# Redesigning a minibinder against a STAS/SEC14 domain-containing protein

The target is a STAS/SEC14 domain-containing protein from Sorangium cellulosum.

Target sequence: MGKVTRLGYVPAHRQPEVKWRMVEHVKKIGEHTVGVGEDDDTLALNLRGDVAPEQVQQFFDFMESWSAGRGYVLVTGDVSQLGTISAEARKLVSRHARRVPIRGVVYYGASFAAKLISTLVVSGYSFVTGADISLHFVDDAAEARVWLAKRRAQLQAEAKGGGAT

Starting binder: SDLLDTVAEYFKKLSPDELKKVWDDVKDLIKDLKDIFKDDNDDDDDDDDDDDDDADDLDDKFDKFESFLSDTVKEIIKESKKSSQ

The two are predicted to dock like this:
């Protein structure tokens, strides 16, 4: 099944390929959604349109509450319909990211601009703090699952072996 | 390191005019990150305190990060001028 065709043409007919562990663990924030992904260590996003500063607050309120007590968090999601993220919103993302132990992010459907901005932010944060956060972009949810499995294995091996690396 | 190499590859895909516009945004982003980390780490404005934090000087790390990106941008623009001249 290499084709994504449906019903004759491409209206807004499909739910994103984001899968949730349980429906009650999904929060809608404007047109965006965030929830617990298929694996218990992963949050999944469906971003649609621009991200306002107040929405960033709501995203991280949910993510921080869910992530309490965890050693790491992975993030994935469909960003194919992501709009702009203002400088103010980007600042809030950077400020709030410290409250959630994010160690891996894989998005699918990113535009070139989204890839560049995201990579700059994460690289700057990682370079300055020494945090080991991996960021990657793939074409679809299936590829994201493969990447998440690899990152999870790395993080679990790191926890067992101590910080030799 | 891997992320910085990725940034450099993205920069190379931009025209010189596009890269100059993006570089203005990058400088703003770096300034914003500095401001955020200053507020959280120091949580004050005492001008007389020498923050003699040893191996973890955030200002120095931001300067190195910015310098790497700046050098990368300069090199890309320099190579672009060679190609057009």
């Amino acid at each position: 099944m290499g084709k994504v065709t449906r019903l004759g043409y491409v209206p807004a007919h499909r739910q994103p390929e984001v899968k949730w562990r349980m429906v009650e663990h999904v929060k809608k924030i404007g047109e965006h959604t965030v929830g617990v992904g298929e694996d218990d260590d992963t949050l999944a996003l469906n971003l649609r349109g621009d991200v306002a500063p107040e929405q960033v607050q709501q995203f991280f309120d949910f993510m921080e509450s869910w992530s309490a007590g965890r050693g790491y968090v992975l993030v994935t999601g469909d960003v194919s319909q992501l709009g702009t993220i203002s400088a103010e919103a980007r600042k809030l993302v950077s400020r709030h990211a410290r409250r959630v132990p994010i160690r891996g992010v894989v998005y699918y459907g990113a535009s070139f601009a989204a890839k560049l901005i995201s990579t700059l932010v994460v690289s700057g944060y990682s370079f300055v703090t020494g945090a080991d956060i991996s960021l990657h972009f793939v074409d679809d949810a299936a590829e994201a699952r493969v990447w998440l499995a690899k990152r999870r294995a790395q993080l679990q091996a790191e926890a067992k072996g101590g910080g030799a690396t | 390191s891997d992320l910085l190499d990725t940034v450099a590859e993205y920069f190379k895909k931009l025209s010189p005019d596009e890269l100059k516009k993006v570089w203005d945004d990058v400088k703003d982003l770096i300034k914003d990150l500095k401001d955020i980390f200053k507020d959280d780490n120091d949580d004050d404005d005492d001008d007389d305190d020498d923050d003699d934090d040893d191996a973890d000087d955030l200002d120095d790390k931001f300067d190195k990060f910015e310098s790497f990106l700046s050098d990368t941008v300069k090199e890309i623009i320099k190579e672009s001028k060679k190609s057009s001249q």

However plausible they seem, all structures and binding effects here are computed, not measured.

## 1. V22N

The starting binder is our reference. V22N replaces its Val22, which rests against target Leu116 from helix 2. Severe impairment of binding is predicted, and no reliable complex emerges. Asparagine is polar and a poor helix former, so it may disturb both this greasy contact and the binder's fold.

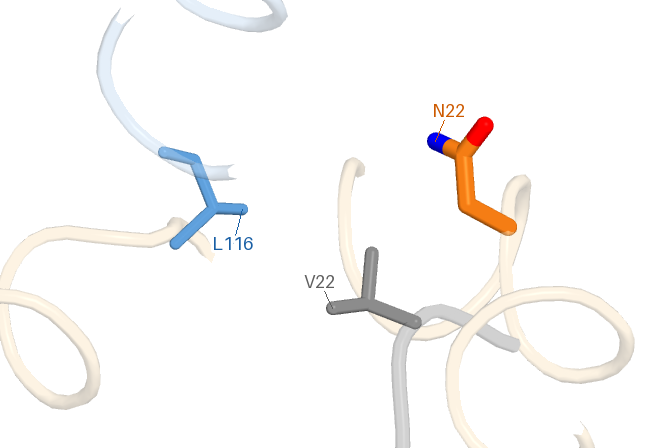
V22N near target Leu116, overlaid on the reference pose, with the old side chain gray, the new one orange and target residues blue. The close-ups each come from a single predicted structure, whose polar contacts are dashed; the discussion ignores those that don't recur across predictions.

## 2. F37K

Binder Phe37, in helix 2, lies against target Tyr125, Val128 and Thr129. F37K sharply reduces predicted binding, leaving the binder's placement uncertain. Lysine probably brings an unpaired charge into a largely nonpolar patch, close to the target's own positive arginines.

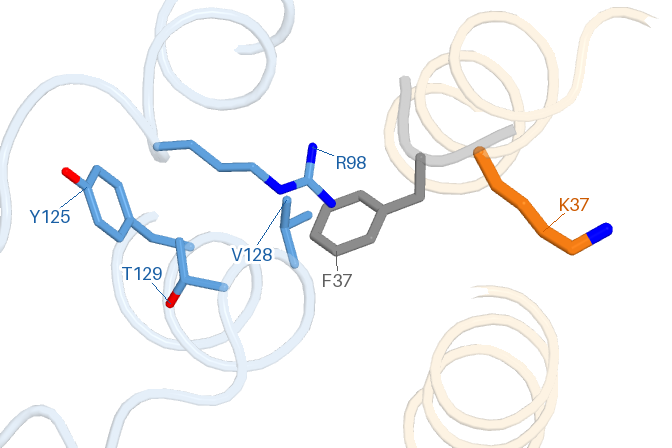
F37K with target Arg98, Tyr125, Val128 and Thr129.

## 3. V7Y

Val7, in the binder's first helix, meets target Thr119 and Leu120. Carrying V7Y, the binder is expected to attach far less firmly. No trustworthy pose is found, perhaps because a space that suits valine cannot hold an aromatic ring.

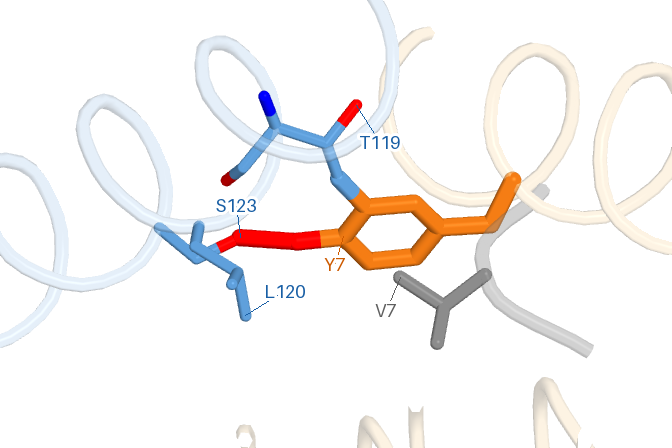
V7Y with target Thr119, Leu120 and Ser123.

## 4. L14Y

Binder Leu14 sits in the loop after helix 1, touching target Phe112. In brief, the prediction for L14Y is much worse. The binding arrangement becomes uncertain. Pairing aromatic rings sounds attractive, but tyrosine may be too long and rigid for this corner.

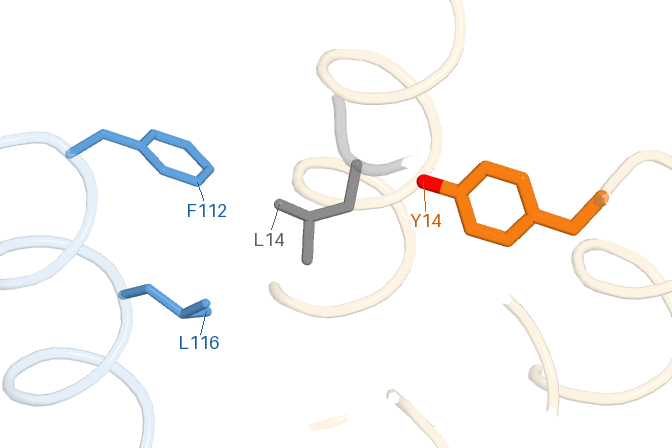
L14Y overlaid on the reference pose, with target Phe112 and Leu116.

## 5. V26Q+K61A

Binder Val26, in helix 2, contacts target Leu120, while Lys61, in helix 3, leans on target Val128. A large loss of predicted binding follows V26Q+K61A, with no dependable pose. Glutamine adds polarity beside a leucine and alanine removes a long side chain, so either could be responsible.

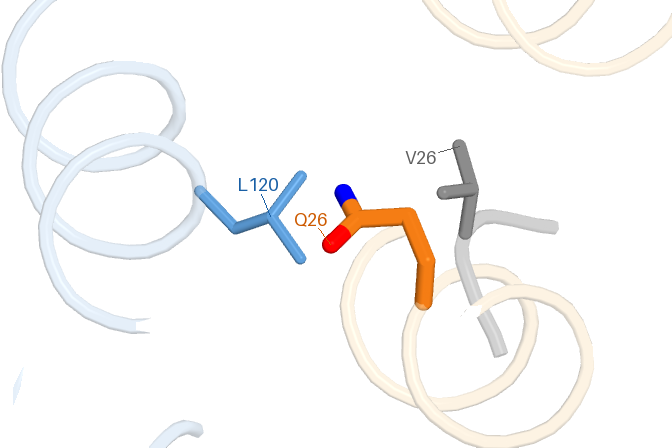
V26Q with target Leu120.

## 6. L4V

Near the start of helix 1, binder Leu4 reaches target Phe127. L4V reduces predicted binding, plainly but not drastically. Valine only grazes target Ser123 and Phe127, and the salt bridge from binder Asp32 to target Lys91 disappears. Both side chains are hydrophobic, so the likely shortfall is reach.

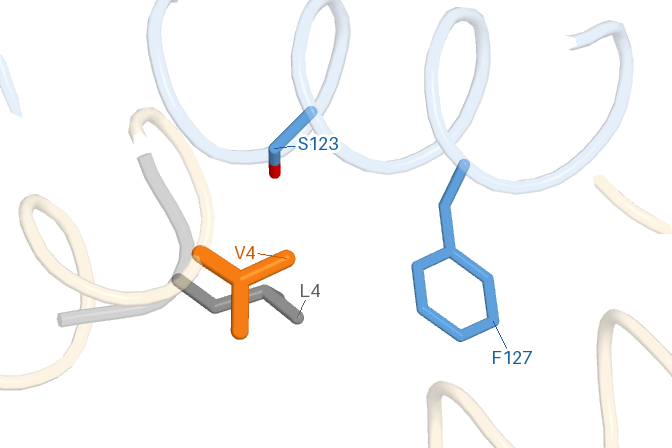
L4V with target Ser123 and Phe127.

## 7. L33A

Binder Leu33, in helix 2, only brushes target Ser94 and Gly124. With L33A, the binder should hold much less firmly, according to the prediction, and it finds no convincing pose. Such faint contacts do not explain the loss. Leucine may support the binder's core or its neighbours at the interface.

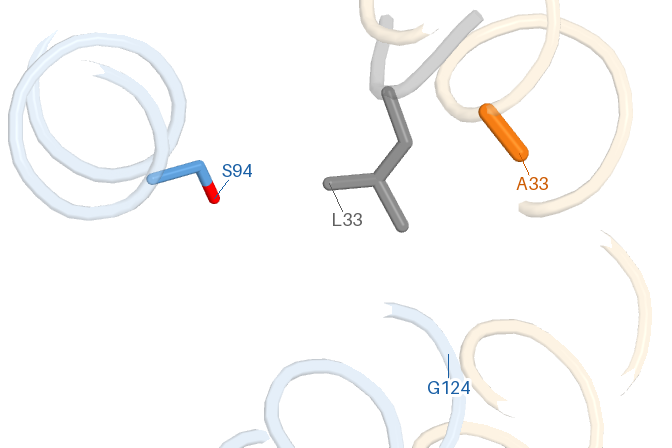
L33A overlaid on the reference pose, with target Ser94 and Gly124.

## 8. I36F+F65W

Binder Ile36, in helix 2, lies along target Lys91, Ser94 and Arg95. Phe65, in helix 3, covers target Ser123, Gly124 and Phe127. In a word, the prediction for I36F+F65W is neutral, so the reference stands.

Both new rings keep those partners, and Trp65 adds a hydrogen bond to target Ser123. Meanwhile, binder Val22 leaves target Leu116, and Asp32 switches its salt bridge from target Lys91 to Arg90. Gains and losses may simply cancel.

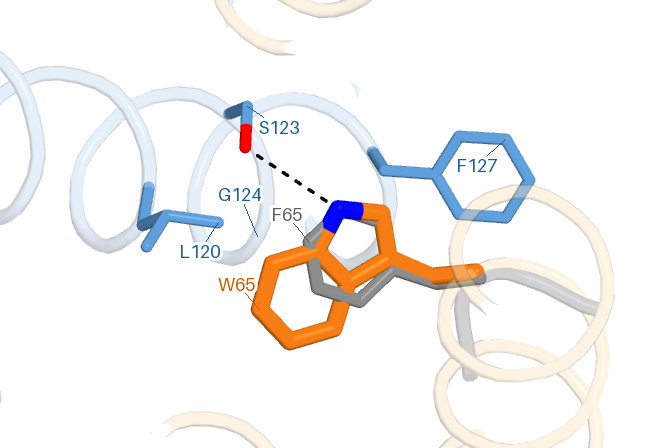
F65W with target Leu120, Ser123, Gly124 and Phe127.

## 9. Y10R

Binder Tyr10 spreads from helix 1 across target Phe112, Lys115, Leu116 and Thr119. The computed consequence of Y10R is severe impairment, with no well-defined complex. A broad, uncharged ring probably suits this patch, whereas arginine brings positive charge near target Lys115.

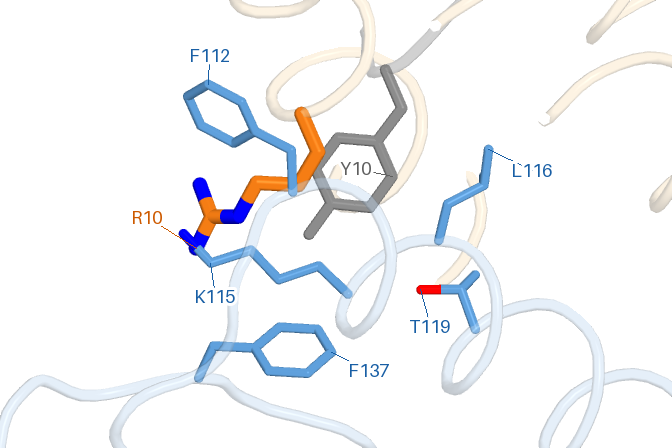
Y10R with target Phe112, Lys115, Leu116, Thr119 and Phe137.

## 10. Y10D+L69F

This design replaces the same tyrosine along with binder Leu69, which skims target Leu120 from helix 3. Y10D+L69F greatly reduces predicted binding and yields no reliable pose. Aspartate could complement target Lys115, but it cannot cover the surrounding hydrophobic surface. Losing the ring would explain both results at position 10, although L69F may contribute here.

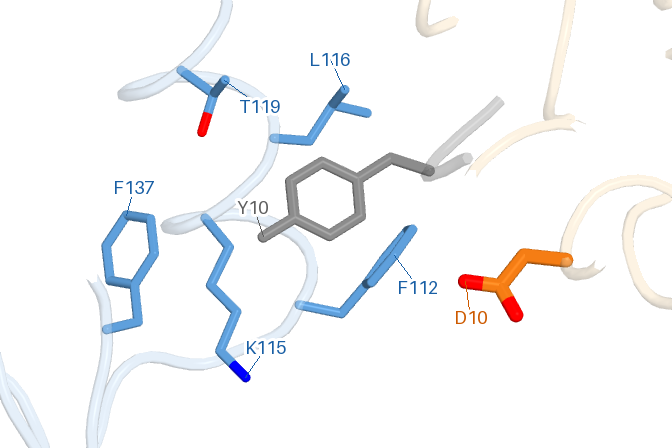
Y10D overlaid on the reference pose, with target Phe112, Lys115, Leu116, Thr119 and Phe137.

## 11. F37M+D40E

Binder Phe37 contacts target Tyr125, Val128 and Thr129, and Asp40 forms salt bridges with target Arg95 and Arg98. Carrying F37M+D40E, the binder is predicted to attach more firmly. This design becomes the reference.

Met37 keeps target Tyr125 and Val128, Glu40 has no lasting partner, and binder Leu33 now meets target Val121. Methionine is flexible like lysine but uncharged, and may let helix 2 settle better. Neither substitution is tested alone, so the credit cannot be assigned.

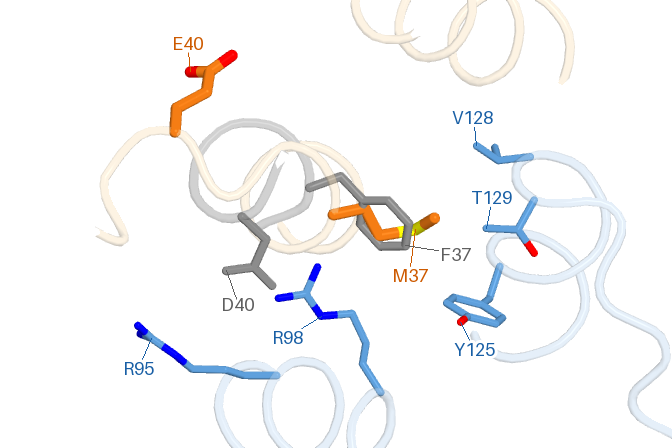
F37M+D40E with target Arg95, Arg98, Tyr125, Val128 and Thr129.

## 12. D25E+K64Q

Binder Asp25, in helix 2, makes no persistent target contact, while Lys64, in helix 3, rests on target Phe127. The predicted verdict on D25E+K64Q is neutral, and neither is kept. Glu25 stays unengaged and Gln64 still meets the ring, suggesting that this contact depends on the side chain's carbon stem more than its charge.

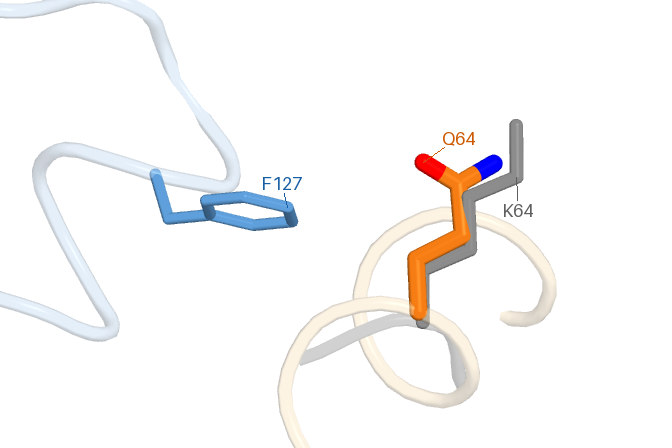
K64Q with target Phe127.

## 13. L29Q

In the reference, binder Leu29 contacts target Val121 from helix 2. What follows from L29Q is a large predicted impairment.

Gln29 hydrogen-bonds to target Arg90 and the backbone of Leu120, and binder Tyr10, Lys61 and Phe62 gain aromatic partners. However, binder Leu4, Val7 and Leu33 lose target Phe127, Leu120 and Val121, respectively. The new hydrogen bonds apparently cannot repay the cost of burying an amide and shifting the hydrophobic fit.

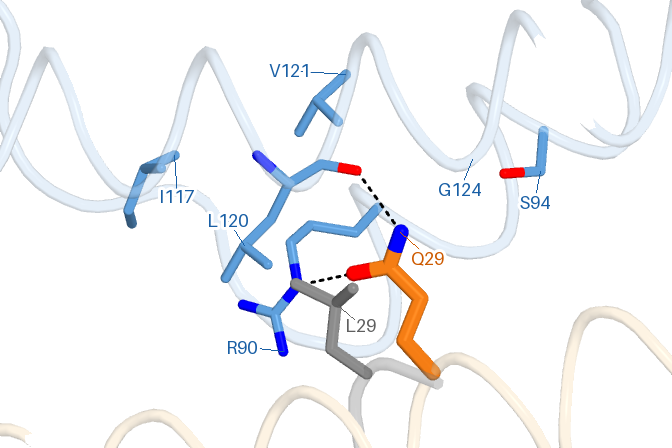
L29Q with target Arg90, Ser94, Ile117, Leu120, Val121 and Gly124.

## 14. L14F+K64W

Binder Leu14 touches target Phe112, and Lys64 touches target Phe127. L14F+K64W strongly reduces modelled binding, leaving the pose unresolved. Together with L14Y, this suggests that position 14 has little room for a ring, though the bulky tryptophan could also be at fault.

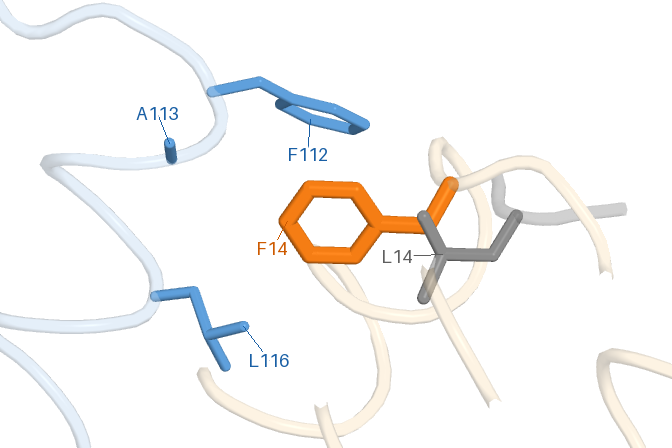
L14F with target Phe112, Ala113 and Leu116.

## 15. L4S+V26Y

Binder Leu4 and Val26 meet target Phe127 and Leu120, respectively. With L4S+V26Y, far weaker attachment is predicted, and no credible complex forms. Serine offers even less nonpolar reach than valine did at position 4, while tyrosine may crowd position 26. Their effects cannot be separated.

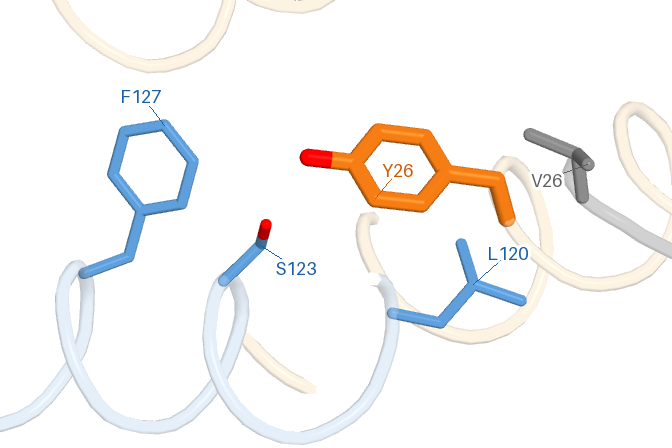
V26Y with target Leu120, Ser123 and Phe127.

## 16. I36G

In the reference, binder Ile36 lies against target Lys91 and Arg95. The prediction for I36G is, simply, much better, and this design becomes the reference.

Gly36 makes only glancing contact with target Lys91, Ser94 and Arg95. Binder Leu29 gains target Arg90, and Asp32 gains Ala87 and Arg90. Asp32 loses its bridge to target Lys91, and binder Leu58 leaves target Val128. Glycine usually destabilizes helices, but here removing a side chain may let helix 2 move closer. Phenylalanine's tolerance in design 8 suggests that bulk is permitted but forgoes this closer fit.

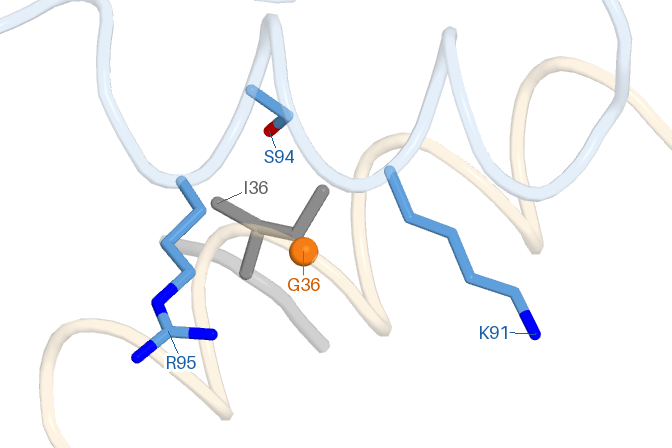
I36G with target Lys91, Ser94 and Arg95.

## 17. D32T

Binder Asp32, in helix 2, now touches target Ala87, Arg90 and Lys91, with a salt bridge to Arg90. D32T has no net effect on predicted binding and is not kept. Threonine retains the same neighbours without the bridge, whose value is probably small on this polar surface.

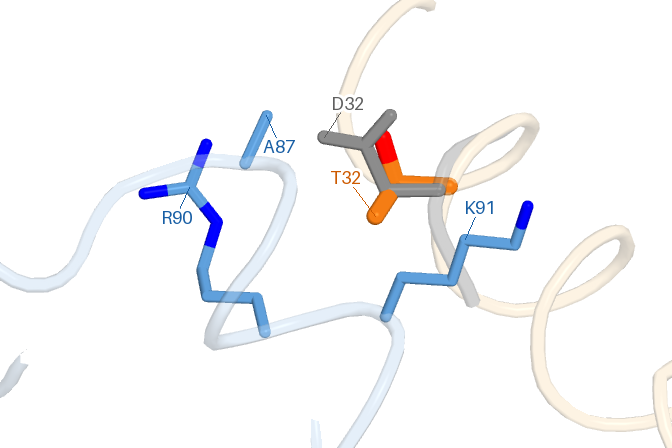
D32T with target Ala87, Arg90 and Lys91.

## The resulting binder

The best overall is design 16, carrying I36G+F37M+D40E. Its interface is confidently modelled, and its predicted binding is far better than the starting binder's.

Final sequence: SDLLDTVAEYFKKLSPDELKKVWDDVKDLIKDLKDGMKDENDDDDDDDDDDDDDADDLDDKFDKFESFLSDTVKEIIKESKKSSQ

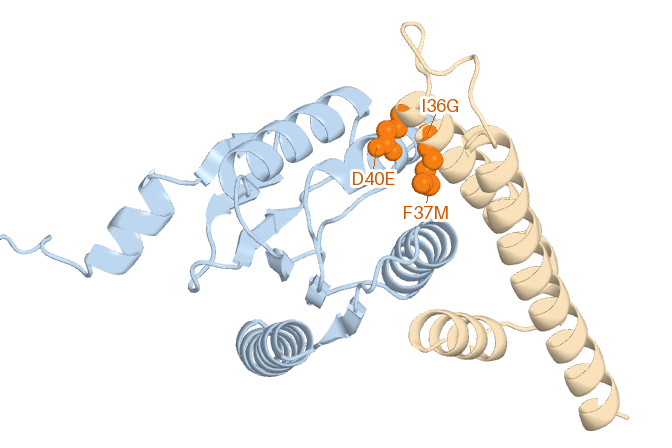
The final complex, with the target pale blue, the binder pale orange and the substituted side chains as orange spheres.

## What this target wants

The predictions favor close hydrophobic coverage of the target's helical surface from Phe112 to Val128. On the binder, that means a leucine's reach at position 4, compact valine at 7, an aromatic ring at 10 and leucine at 14. In helix 2, they favor keeping Val22, Leu29, Leu33 and probably Val26. Binder Phe62 and Phe65 complete the cover over target Val128 and Ser123, Gly124 and Phe127.

Beside target Ser94, the predictions favor glycine at binder position 36 and an uncharged, nonpolar residue at 37. In the final model, the backbones of binder Leu33 and Met37 hydrogen-bond to that serine, and Glu40 forms a salt bridge with target Arg98. Charge looks dispensable at binder positions 32 and 64.

The changes to avoid are charge at binder positions 10 and 37, polar amides at 22 and 29, rings at 7 and 14, and shorter side chains at 4 and 33. Extra hydrogen bonds are not predicted to make up for a poorer hydrophobic fit.